# Fitting a nanobody to a DUF1508 domain-containing protein

A methionine sits beside a proline in one loop of the target, a DUF1508 domain-containing protein from Clostridiaceae. With a phenylalanine on a nearby strand, they formed a nonpolar patch under the starting nanobody.

Target sequence: MAFFQVKLNPSGRFYFVFCHQEDFSMVSRSYADRAQLEESIVQLRKFSDLYEIIDRHPPAFYPCFLIHKECSGQVFFQAYGLKGDLIMTSMPFHTLAECQKAIAALKQRAKDSKVQDLT

Starting nanobody: DVQLQESGGGSVQAGGSLTLSCTASGLENSVTVMGWYRQAPGKERELIATIRFNGRAKYKDSVQGRFIITRDNTGDNTKSTVTLQMNRLKPEDTAVYYCNTFNAGRAEFTWGQGTRVTVSS

In silico complex, binder last:
């Protein structure tokens, strides 16, 4: 099961998380404006399956999933939207393969994921 | 901002036990991973255990079965305390141990100051 949840942080700003198979492994940047948050969810739902996966910094292309590799071997990604704006950051995974599976899950499931409003 | 406060550590004979503690405050969401790293003299810092907000833990093979990581969160999700129970300690476990947390909302690691553990033969 995959879905988005929209929440308020302690500062009163909006954010969303993506859940796949009971794993909340990705969080958006914060937004002052709910409309901007909703645009970002729409971008993920409509276009994220077409985003390129890039592991060089800075990325030569937007939109993309940008992979970050730590010296410890941990790997996380960020999703950047059509205008080069940050949308989401993942938690660090132990391996590149786990990180790639998380990206694939978002690409495969975002289109049909429901949005739960918990604000 | 996220702040970490570590405690525990010290010297122990081989076969002994120690408990390390780390409290994170200023957390903003449930997409947080806390962990323990260690750095032995002349070695690179290595990840030894992680724990998600929901209590799901993973361990490096060298400590699996000897170390136990647990996490206790406040009800408002702004604070967590992570405990590393270290059992059957070996001289090879001698290192400075660092707590850290990754805040996915800021894409940042926050590191503790480090806690020395010495295991004598």
């Amino acid at each position: 099961m995959a879905f988005f949840q929209v929440k308020l942080n302690p500062s009163g700003r909006f954010y969303f998380v993506f859940c796949h198979q009971e794993d909340f492994s990705m969080v958006s940047r914060s937004y002052a404006d709910r409309a901007q948050l909703e645009e970002s969810i729409v971008q993920l739902r409509k276009f994220s399956d077409l985003y390129e996966i890039i592991d060089r910094h800075p990325p030569a292309f937007y939109p993309c999933f940008l992979i970050h590799k730590e010296c410890s071997g941990q790997v996380f990604f960020q999703a950047y939207g059509l205008k080069g704006d940050l949308i989401m950051t993942s938690m660090p995974f132990h391996t590149l393969a786990e990180c790639q599976k998380a990206i694939a899950a978002l690409k495969q499931r975002a289109k049909d994921s429901k949005v739960q409003d918990l604000t | 901002d996220v702040q970490l406060q570590e405690s525990g550590g010290g010297s122990v004979q081989a076969g002994g036990s120690l408990t390390l503690s780390c409290t994170a405050s200023g957390l903003e969401n449930s997409v947080t991973v806390m962990g323990w790293y260690r750095q032995a003299p002349g070695k690179e810092r290595e990840l030894i255990a992680t724990i998600r907000f929901n209590g799901r833990a993973k361990y490096k093979d060298s400590v699996q079965g000897r170390f136990i990581i647990t996490r206790d969160n406040t009800g408002d999700n702004t604070k967590s305390t992570v405990t590393l129970q270290m059992n059957r300690l070996k001289p090879e476990d001698t290192a400075v141990y660092y707590c850290n947390t990754f805040n996915a909302g800021r894409a940042e690691f926050t590191w503790g100051q480090g806690t020395r553990v010495t295991v004598s033969s």

None of these binders was made or assayed, so every structure and binding effect is a prediction. Residues are numbered sequentially along each chain, not by an antibody scheme. Each variant was built on, and compared with, the best design so far, called the parent.

## V33L

As a result of V33L, predicted affinity fell sharply. In the parent, the binder's CDR1 residue V33 rested against the target's M91 and P92, whereas the variant could not be placed reliably. Leucine is just as nonpolar but reaches farther, which suggests that room here was limited.

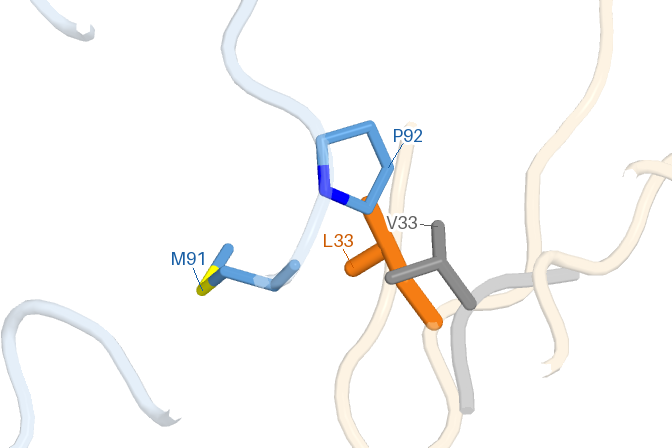
V33L beside the target's M91 and P92, with the old side chain gray, the new one orange and target residues blue. Each close-up shows one of several predicted models, with close polar atoms joined by dashes; the text follows the consensus of the predictions, so the two can differ.

## V31G and R56Y

For the V31G and R56Y variant, the interface was predicted to bind far worse. V31 in CDR1 had lain against the target's V17, S25, M26 and V27, while R56 in CDR2 only grazed its D23. No dependable binding arrangement emerged. Glycine removes the nonpolar side chain and loosens the loop, a plausible cause, although R56Y may have contributed.

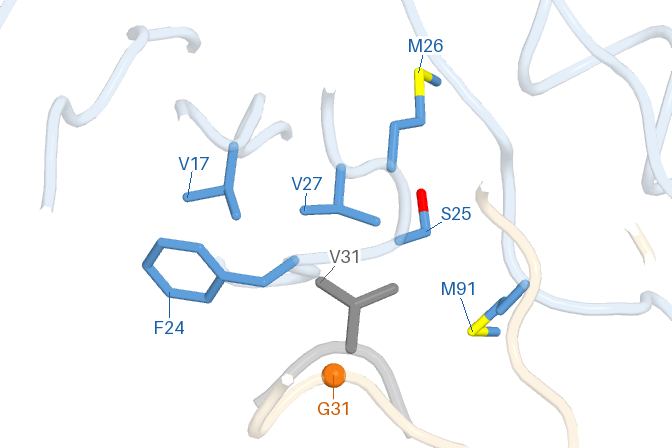
V31G, with the variant laid onto the parent's pose, near target V17, S25, M26 and V27.

## V31Y and F53Y

With V31Y and F53Y installed, the nanobody was predicted to be a superior binder. Y31 kept valine's contacts with the target's V17 and V27, exchanged S25 and M26 for Y15 and F24, and hydrogen-bonded to K7. In CDR2, F53 had made no lasting contact, but Y53 met the target's F24 and M91 and hydrogen-bonded to D23 and the F24 backbone.

Tyrosine offers a ring for nonpolar surfaces and a hydroxyl for the polar groups around them. Either replacement, or both, may have outweighed the binder's F102 losing touch with target M91. Both were carried forward.

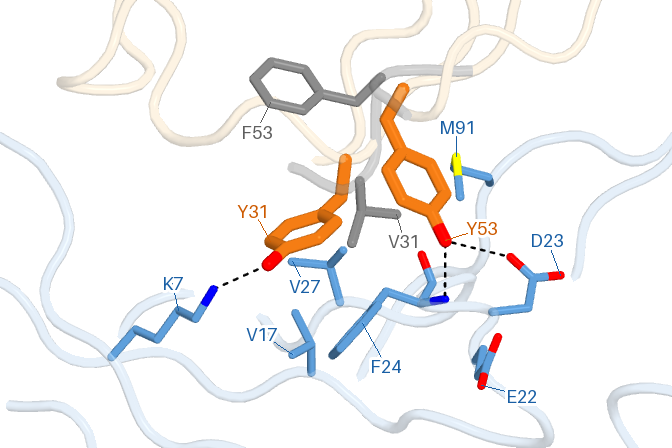
V31Y and F53Y among target K7, V17, D23, F24, V27 and M91.

## E28H and K58Q

What E28H and K58Q produced was much weaker predicted binding. E28 in CDR1 had brushed the target's N9, P10, Y15 and S30, and K58 in CDR2 had leaned on its H94. Each replacement removed a charge, but the variant's position on the target was too uncertain to show which mattered.

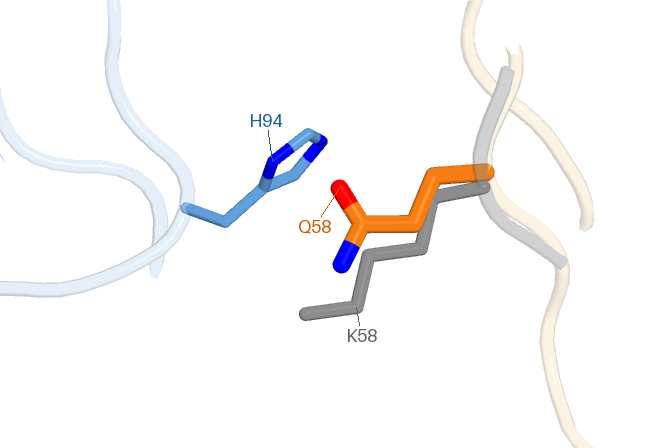
K58Q near target H94, with the variant laid onto the parent's pose.

## T32A and A104Q

The verdict on T32A with A104Q was an improved binder, by prediction. Position 32 in CDR1 only skimmed the target's M91, before and after. In CDR3, A104 had touched target T89, whereas Q104 lay along V27, T89 and M91 and hydrogen-bonded to the backbones of V27, S28 and T89.

Glutamine's amide both donates and accepts hydrogen bonds, which suits exposed backbone, though its contribution was not isolated. The binder's R52 also gained hydrogen bonds to target S25 and the P92 backbone, as did Y53 to the E22 backbone, while Y31 left target Y15 and V33 left M91. This variant became the parent.

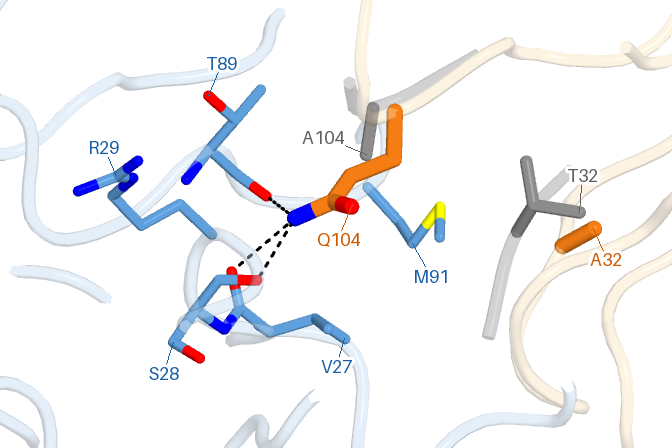
A104Q and T32A with target V27, S28, R29, T89 and M91.

## E28D

On evaluation, the E28D variant was predicted to bind more weakly than the parent. The binder's E28 had by now formed a hydrogen bond to the target's N9, but D28 hardly reached N9 or P10. The recently gained R52 and Y53 hydrogen bonds also disappeared. Aspartate keeps the charge on a shorter side chain, so reach probably mattered.

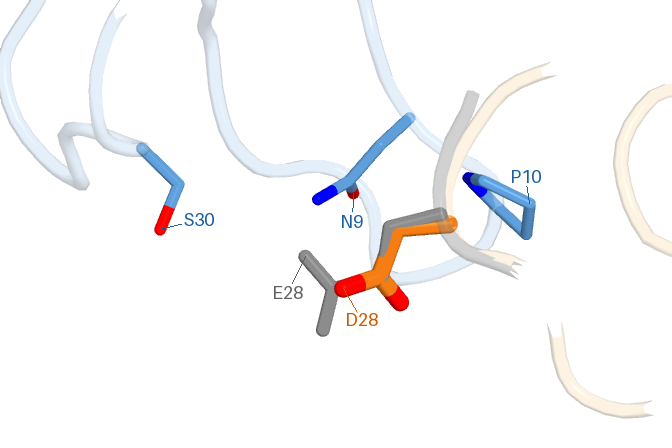
E28D near target N9, P10 and S30.

## V33Y

As a result of V33Y, modelled affinity dropped steeply. V33 had touched the target's P92, and Y33 added M91 and a hydrogen bond to Q74. However, the binder's R52 lost its bonds to target S25 and the P92 backbone, and Y53 lost its bond to the E22 backbone. As with leucine, extra bulk seemed to fit poorly, here perhaps by disturbing CDR2.

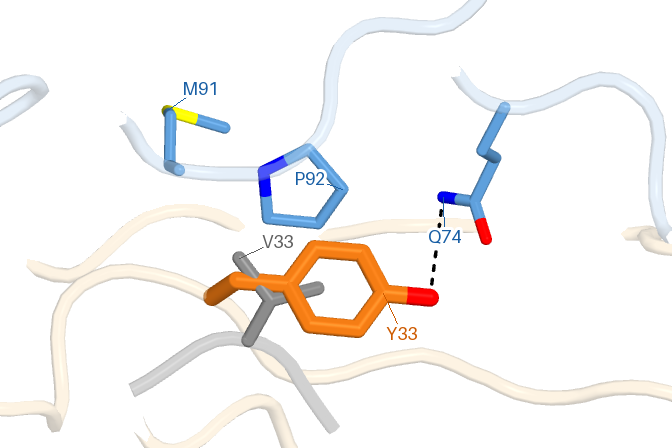
V33Y beside target Q74, M91 and P92.

## K58Y

For the K58Y variant, the computed interface bound better. In this parent, K58 lay against the target's H94 and formed a salt bridge with its E98. Y58 gave up the bridge and kept H94, while the binder's framework residue Y37 gained a hydrogen bond to target S72. A flat ring may suit histidine better than a flexible chain does, and exposed salt bridges often contribute little. K58Y was carried forward.

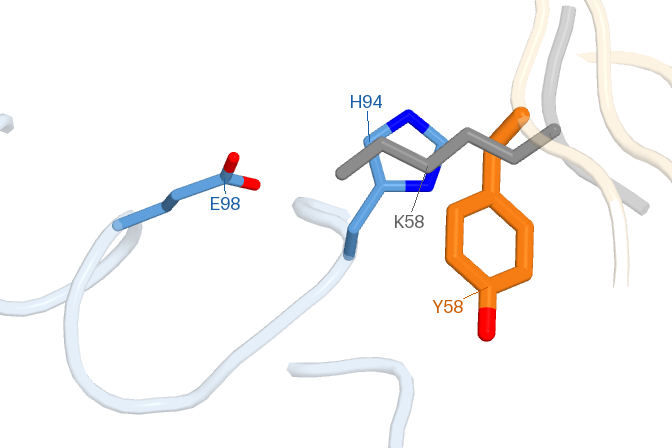
K58Y with target H94 and E98.

## A57T and A107G

With A57T and A107G installed, the nanobody was predicted to be an inferior binder. Position 57 in CDR2 had no stable target contact in either form. In CDR3, A107 had sat against the target's F76, whereas G107 only grazed F76, Q78 and T89. The binder's Y37 and L47 also lost interactions with target S72. The missing methyl group was a likely cause, though this pair alone could not establish that.

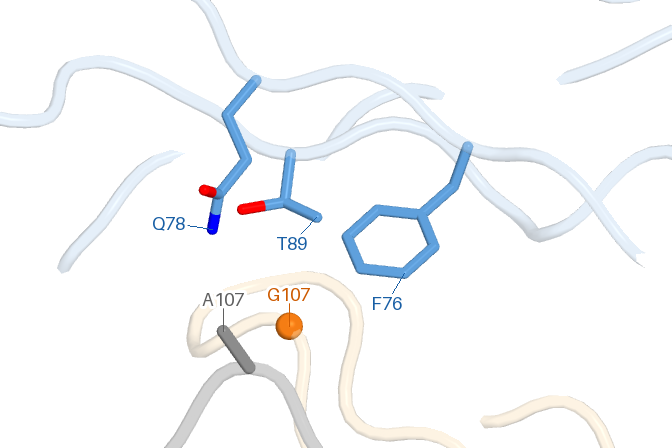
A107G, from the paired variant, near target F76, Q78 and T89.

## A107G

What A107G produced on its own was weaker computed binding. Alanine's contact with the target's F76 again gave way to glancing contact, here with F76 and T89. The glycine was thus enough to cause a loss without A57T, probably by uncovering the aromatic ring or making CDR3 more flexible.

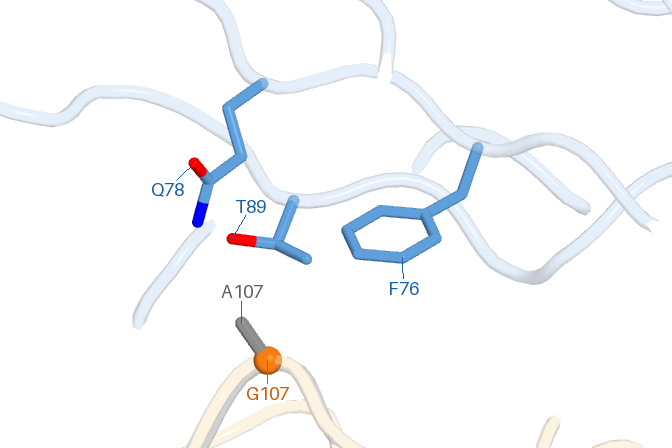
A107G alone, near target F76, Q78 and T89.

## Y31F and A107P

For Y31F with A107P, the predicted verdict was a severely impaired binder. F31 retained the target's V17, F24 and V27 but lost M91 and, lacking a hydroxyl, the hydrogen bond to K7. P107 touched target T89 instead of F76, and proline would also constrain the CDR3 backbone. Both replacements gave up an interaction, so neither could be singled out.

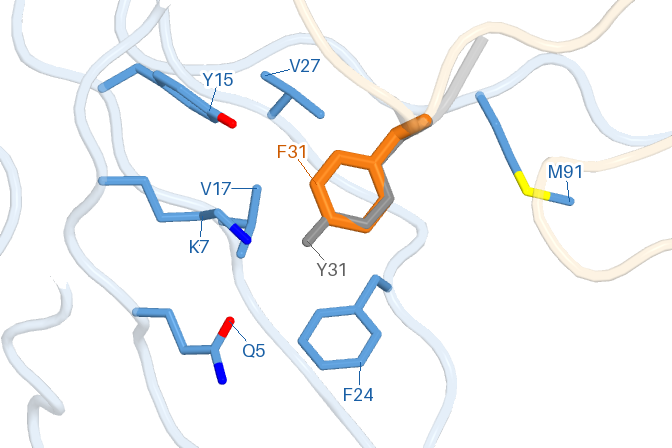
Y31F among target K7, V17, F24, V27 and M91.

## N29H and V33I

When evaluated, the N29H and V33I variant was expected to bind less strongly than the parent. In CDR1, H29 kept asparagine's contact with the target's Y15 and added V27, while I33 kept P92 and added M91. Meanwhile, the binder's Y31 lost target M91, and Y37 and L47 lost interactions with S72. The larger side chains may have shifted their neighbors, consistent with the other enlargements at position 33, though N29H could share responsibility.

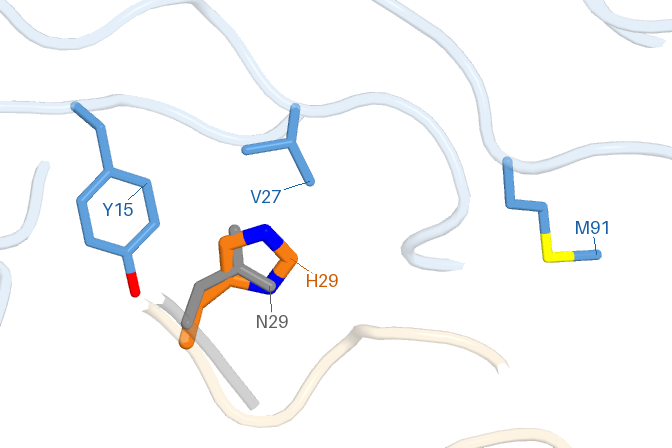
N29H near target Y15, V27 and M91.

## R56K

As a result of R56K, predicted affinity held about level. Neither arginine nor lysine at this CDR2 position engaged the target consistently, and the positive charge was preserved, so there was little to gain or lose. The parent kept R56.

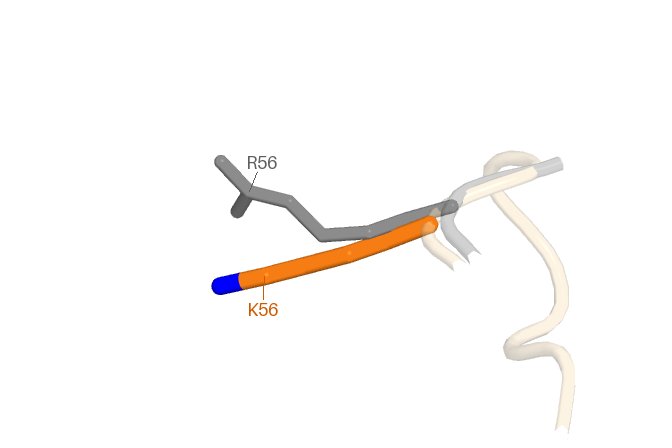
R56K, with no target residue close enough to be drawn.

## Y31W and Q104H

For the Y31W and Q104H variant, the modelled interface bound much worse. W31 still covered the target's V17, F24 and V27, but lost M91 and touched K7 without a hydrogen bond. H104 stayed against target V27, T89 and M91 but made none of glutamine's backbone hydrogen bonds. Occupying much the same surface apparently could not replace the polar interactions, though the cost of each replacement was not separated.

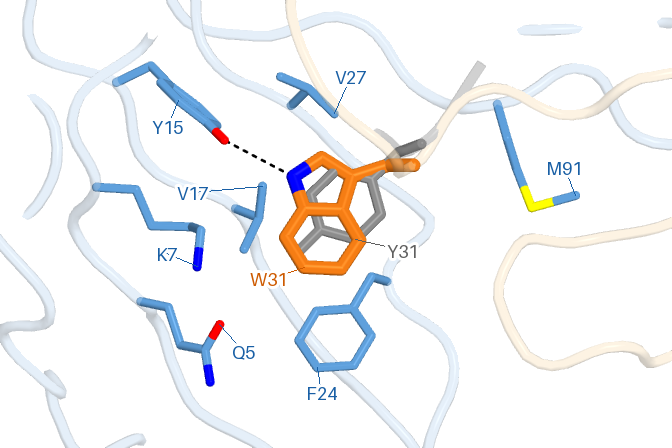
Y31W among target K7, V17, F24, V27 and M91.

## F102E

With F102E installed, the nanobody was predicted to be a far inferior binder. F102 in CDR3 had spanned the target's F76, T89, M91 and P92, and the variant had no trustworthy placement. Glutamate would remove the ring and bring a charge onto a largely nonpolar patch, where shedding its water would probably be costly.

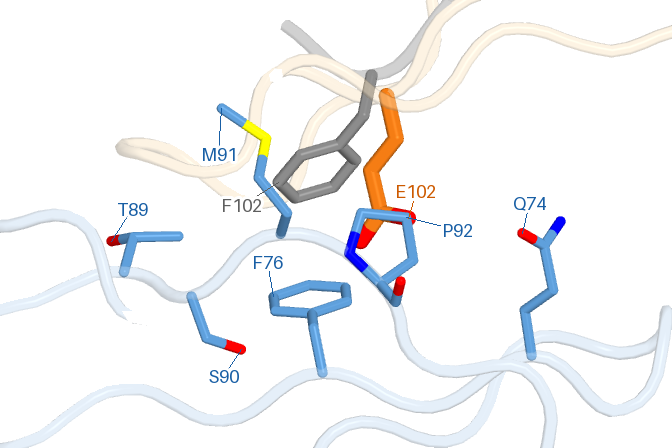
F102E, with the variant laid onto the parent's pose, near target F76, T89, M91 and P92.

## S30G

What S30G produced was essentially unaltered binding in the prediction. This CDR1 position made no persistent target contact as serine or glycine, which probably explains why its side chain was dispensable. The parent kept S30.

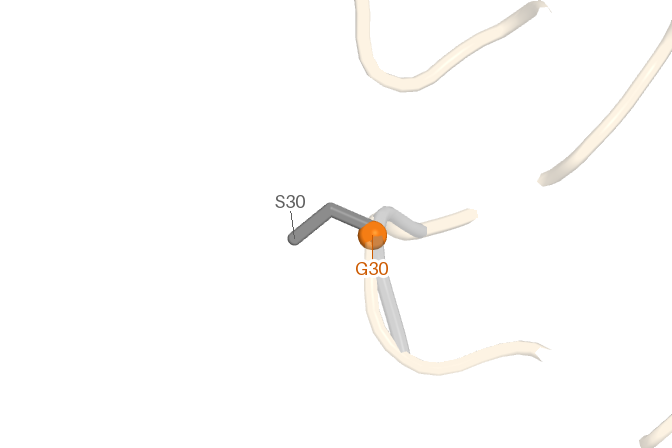
S30G, with no target residue near enough to be drawn.

## A32V

The computed verdict on A32V was an impaired binder. A32 had skimmed the target's M91, but V32 made no regular contact. The binder's V33 and R52 gained M91 as Y31 lost it, and the hydrogen bonds from Y37 to target S72 and from R52 to target S25 disappeared. The effect was probably indirect, with a branched side chain reshaping CDR1.

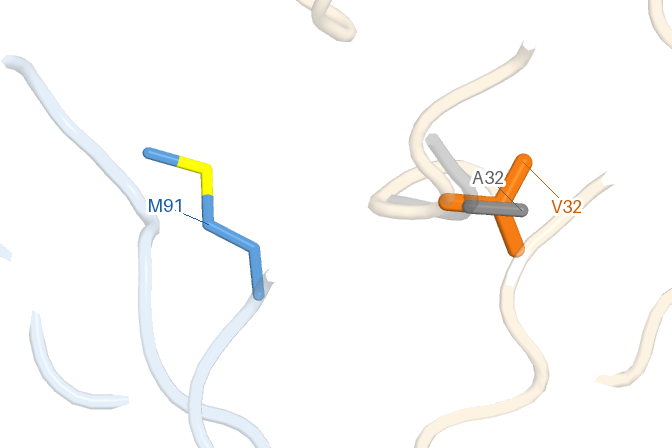
A32V near target M91.

## N29I and N54K

On evaluation, the N29I and N54K variant was predicted to bind far more weakly than the parent. I29 lost asparagine's contact with the target's Y15, while K54 in CDR2 reached its E22, which N54 had not. The whole binder shifted. Its L27 met target N9 and P10, and E28 formed a salt bridge with K7, but Y31 lost K7, V17 and V27. The new contacts apparently did not compensate, and either replacement could have caused the move.

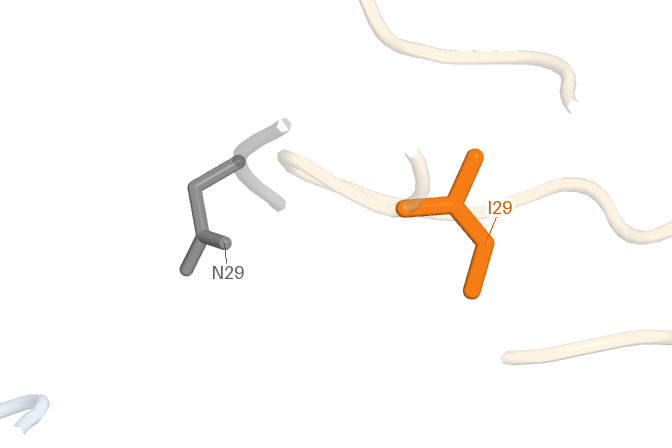
N29I, with the parent laid onto the new pose and no target residue close enough to be drawn.

## The final design

The best design carried V31Y, T32A, F53Y, K58Y and A104Q. It was predicted to bind far better than the starting nanobody, with a confidently modelled interface.

Final sequence: DVQLQESGGGSVQAGGSLTLSCTASGLENSYAVMGWYRQAPGKERELIATIRYNGRAYYKDSVQGRFIITRDNTGDNTKSTVTLQMNRLKPEDTAVYYCNTFNQGRAEFTWGQGTRVTVSS

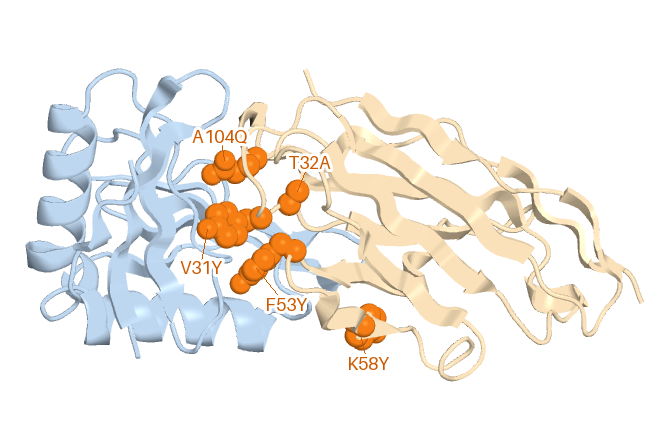
The final complex, with the target pale blue, the binder pale orange and side chains that differ from the start as orange spheres.

## What this target wants from a binder

The predictions favored nonpolar cover for the target's F76, M91 and P92: aromatic F102, compact V33 and the methyl group of A107, with the binder's F109 alongside at target E70 and P92.

Around that patch, they favored side chains that combine close contact with hydrogen bonding. The binder's Y31 covered target V17, F24 and V27 while bonding to K7, and Y53 and Q104 engaged exposed target backbone, although these three were only tested in paired replacements. At the edges, a ring at binder position 58 suited target H94, and the length of E28 suited target N9. The binder's R52, paired with target D23, and Y37, bonded to target S72 and Q74, were never varied.

The predictions argued against charge at binder position 102, more bulk at 32 or 33, glycine at 107 and a shorter acid at 28, while S30G and R56K made little difference. They also disfavored variants that gained local contacts while losing established hydrogen bonds elsewhere in the interface.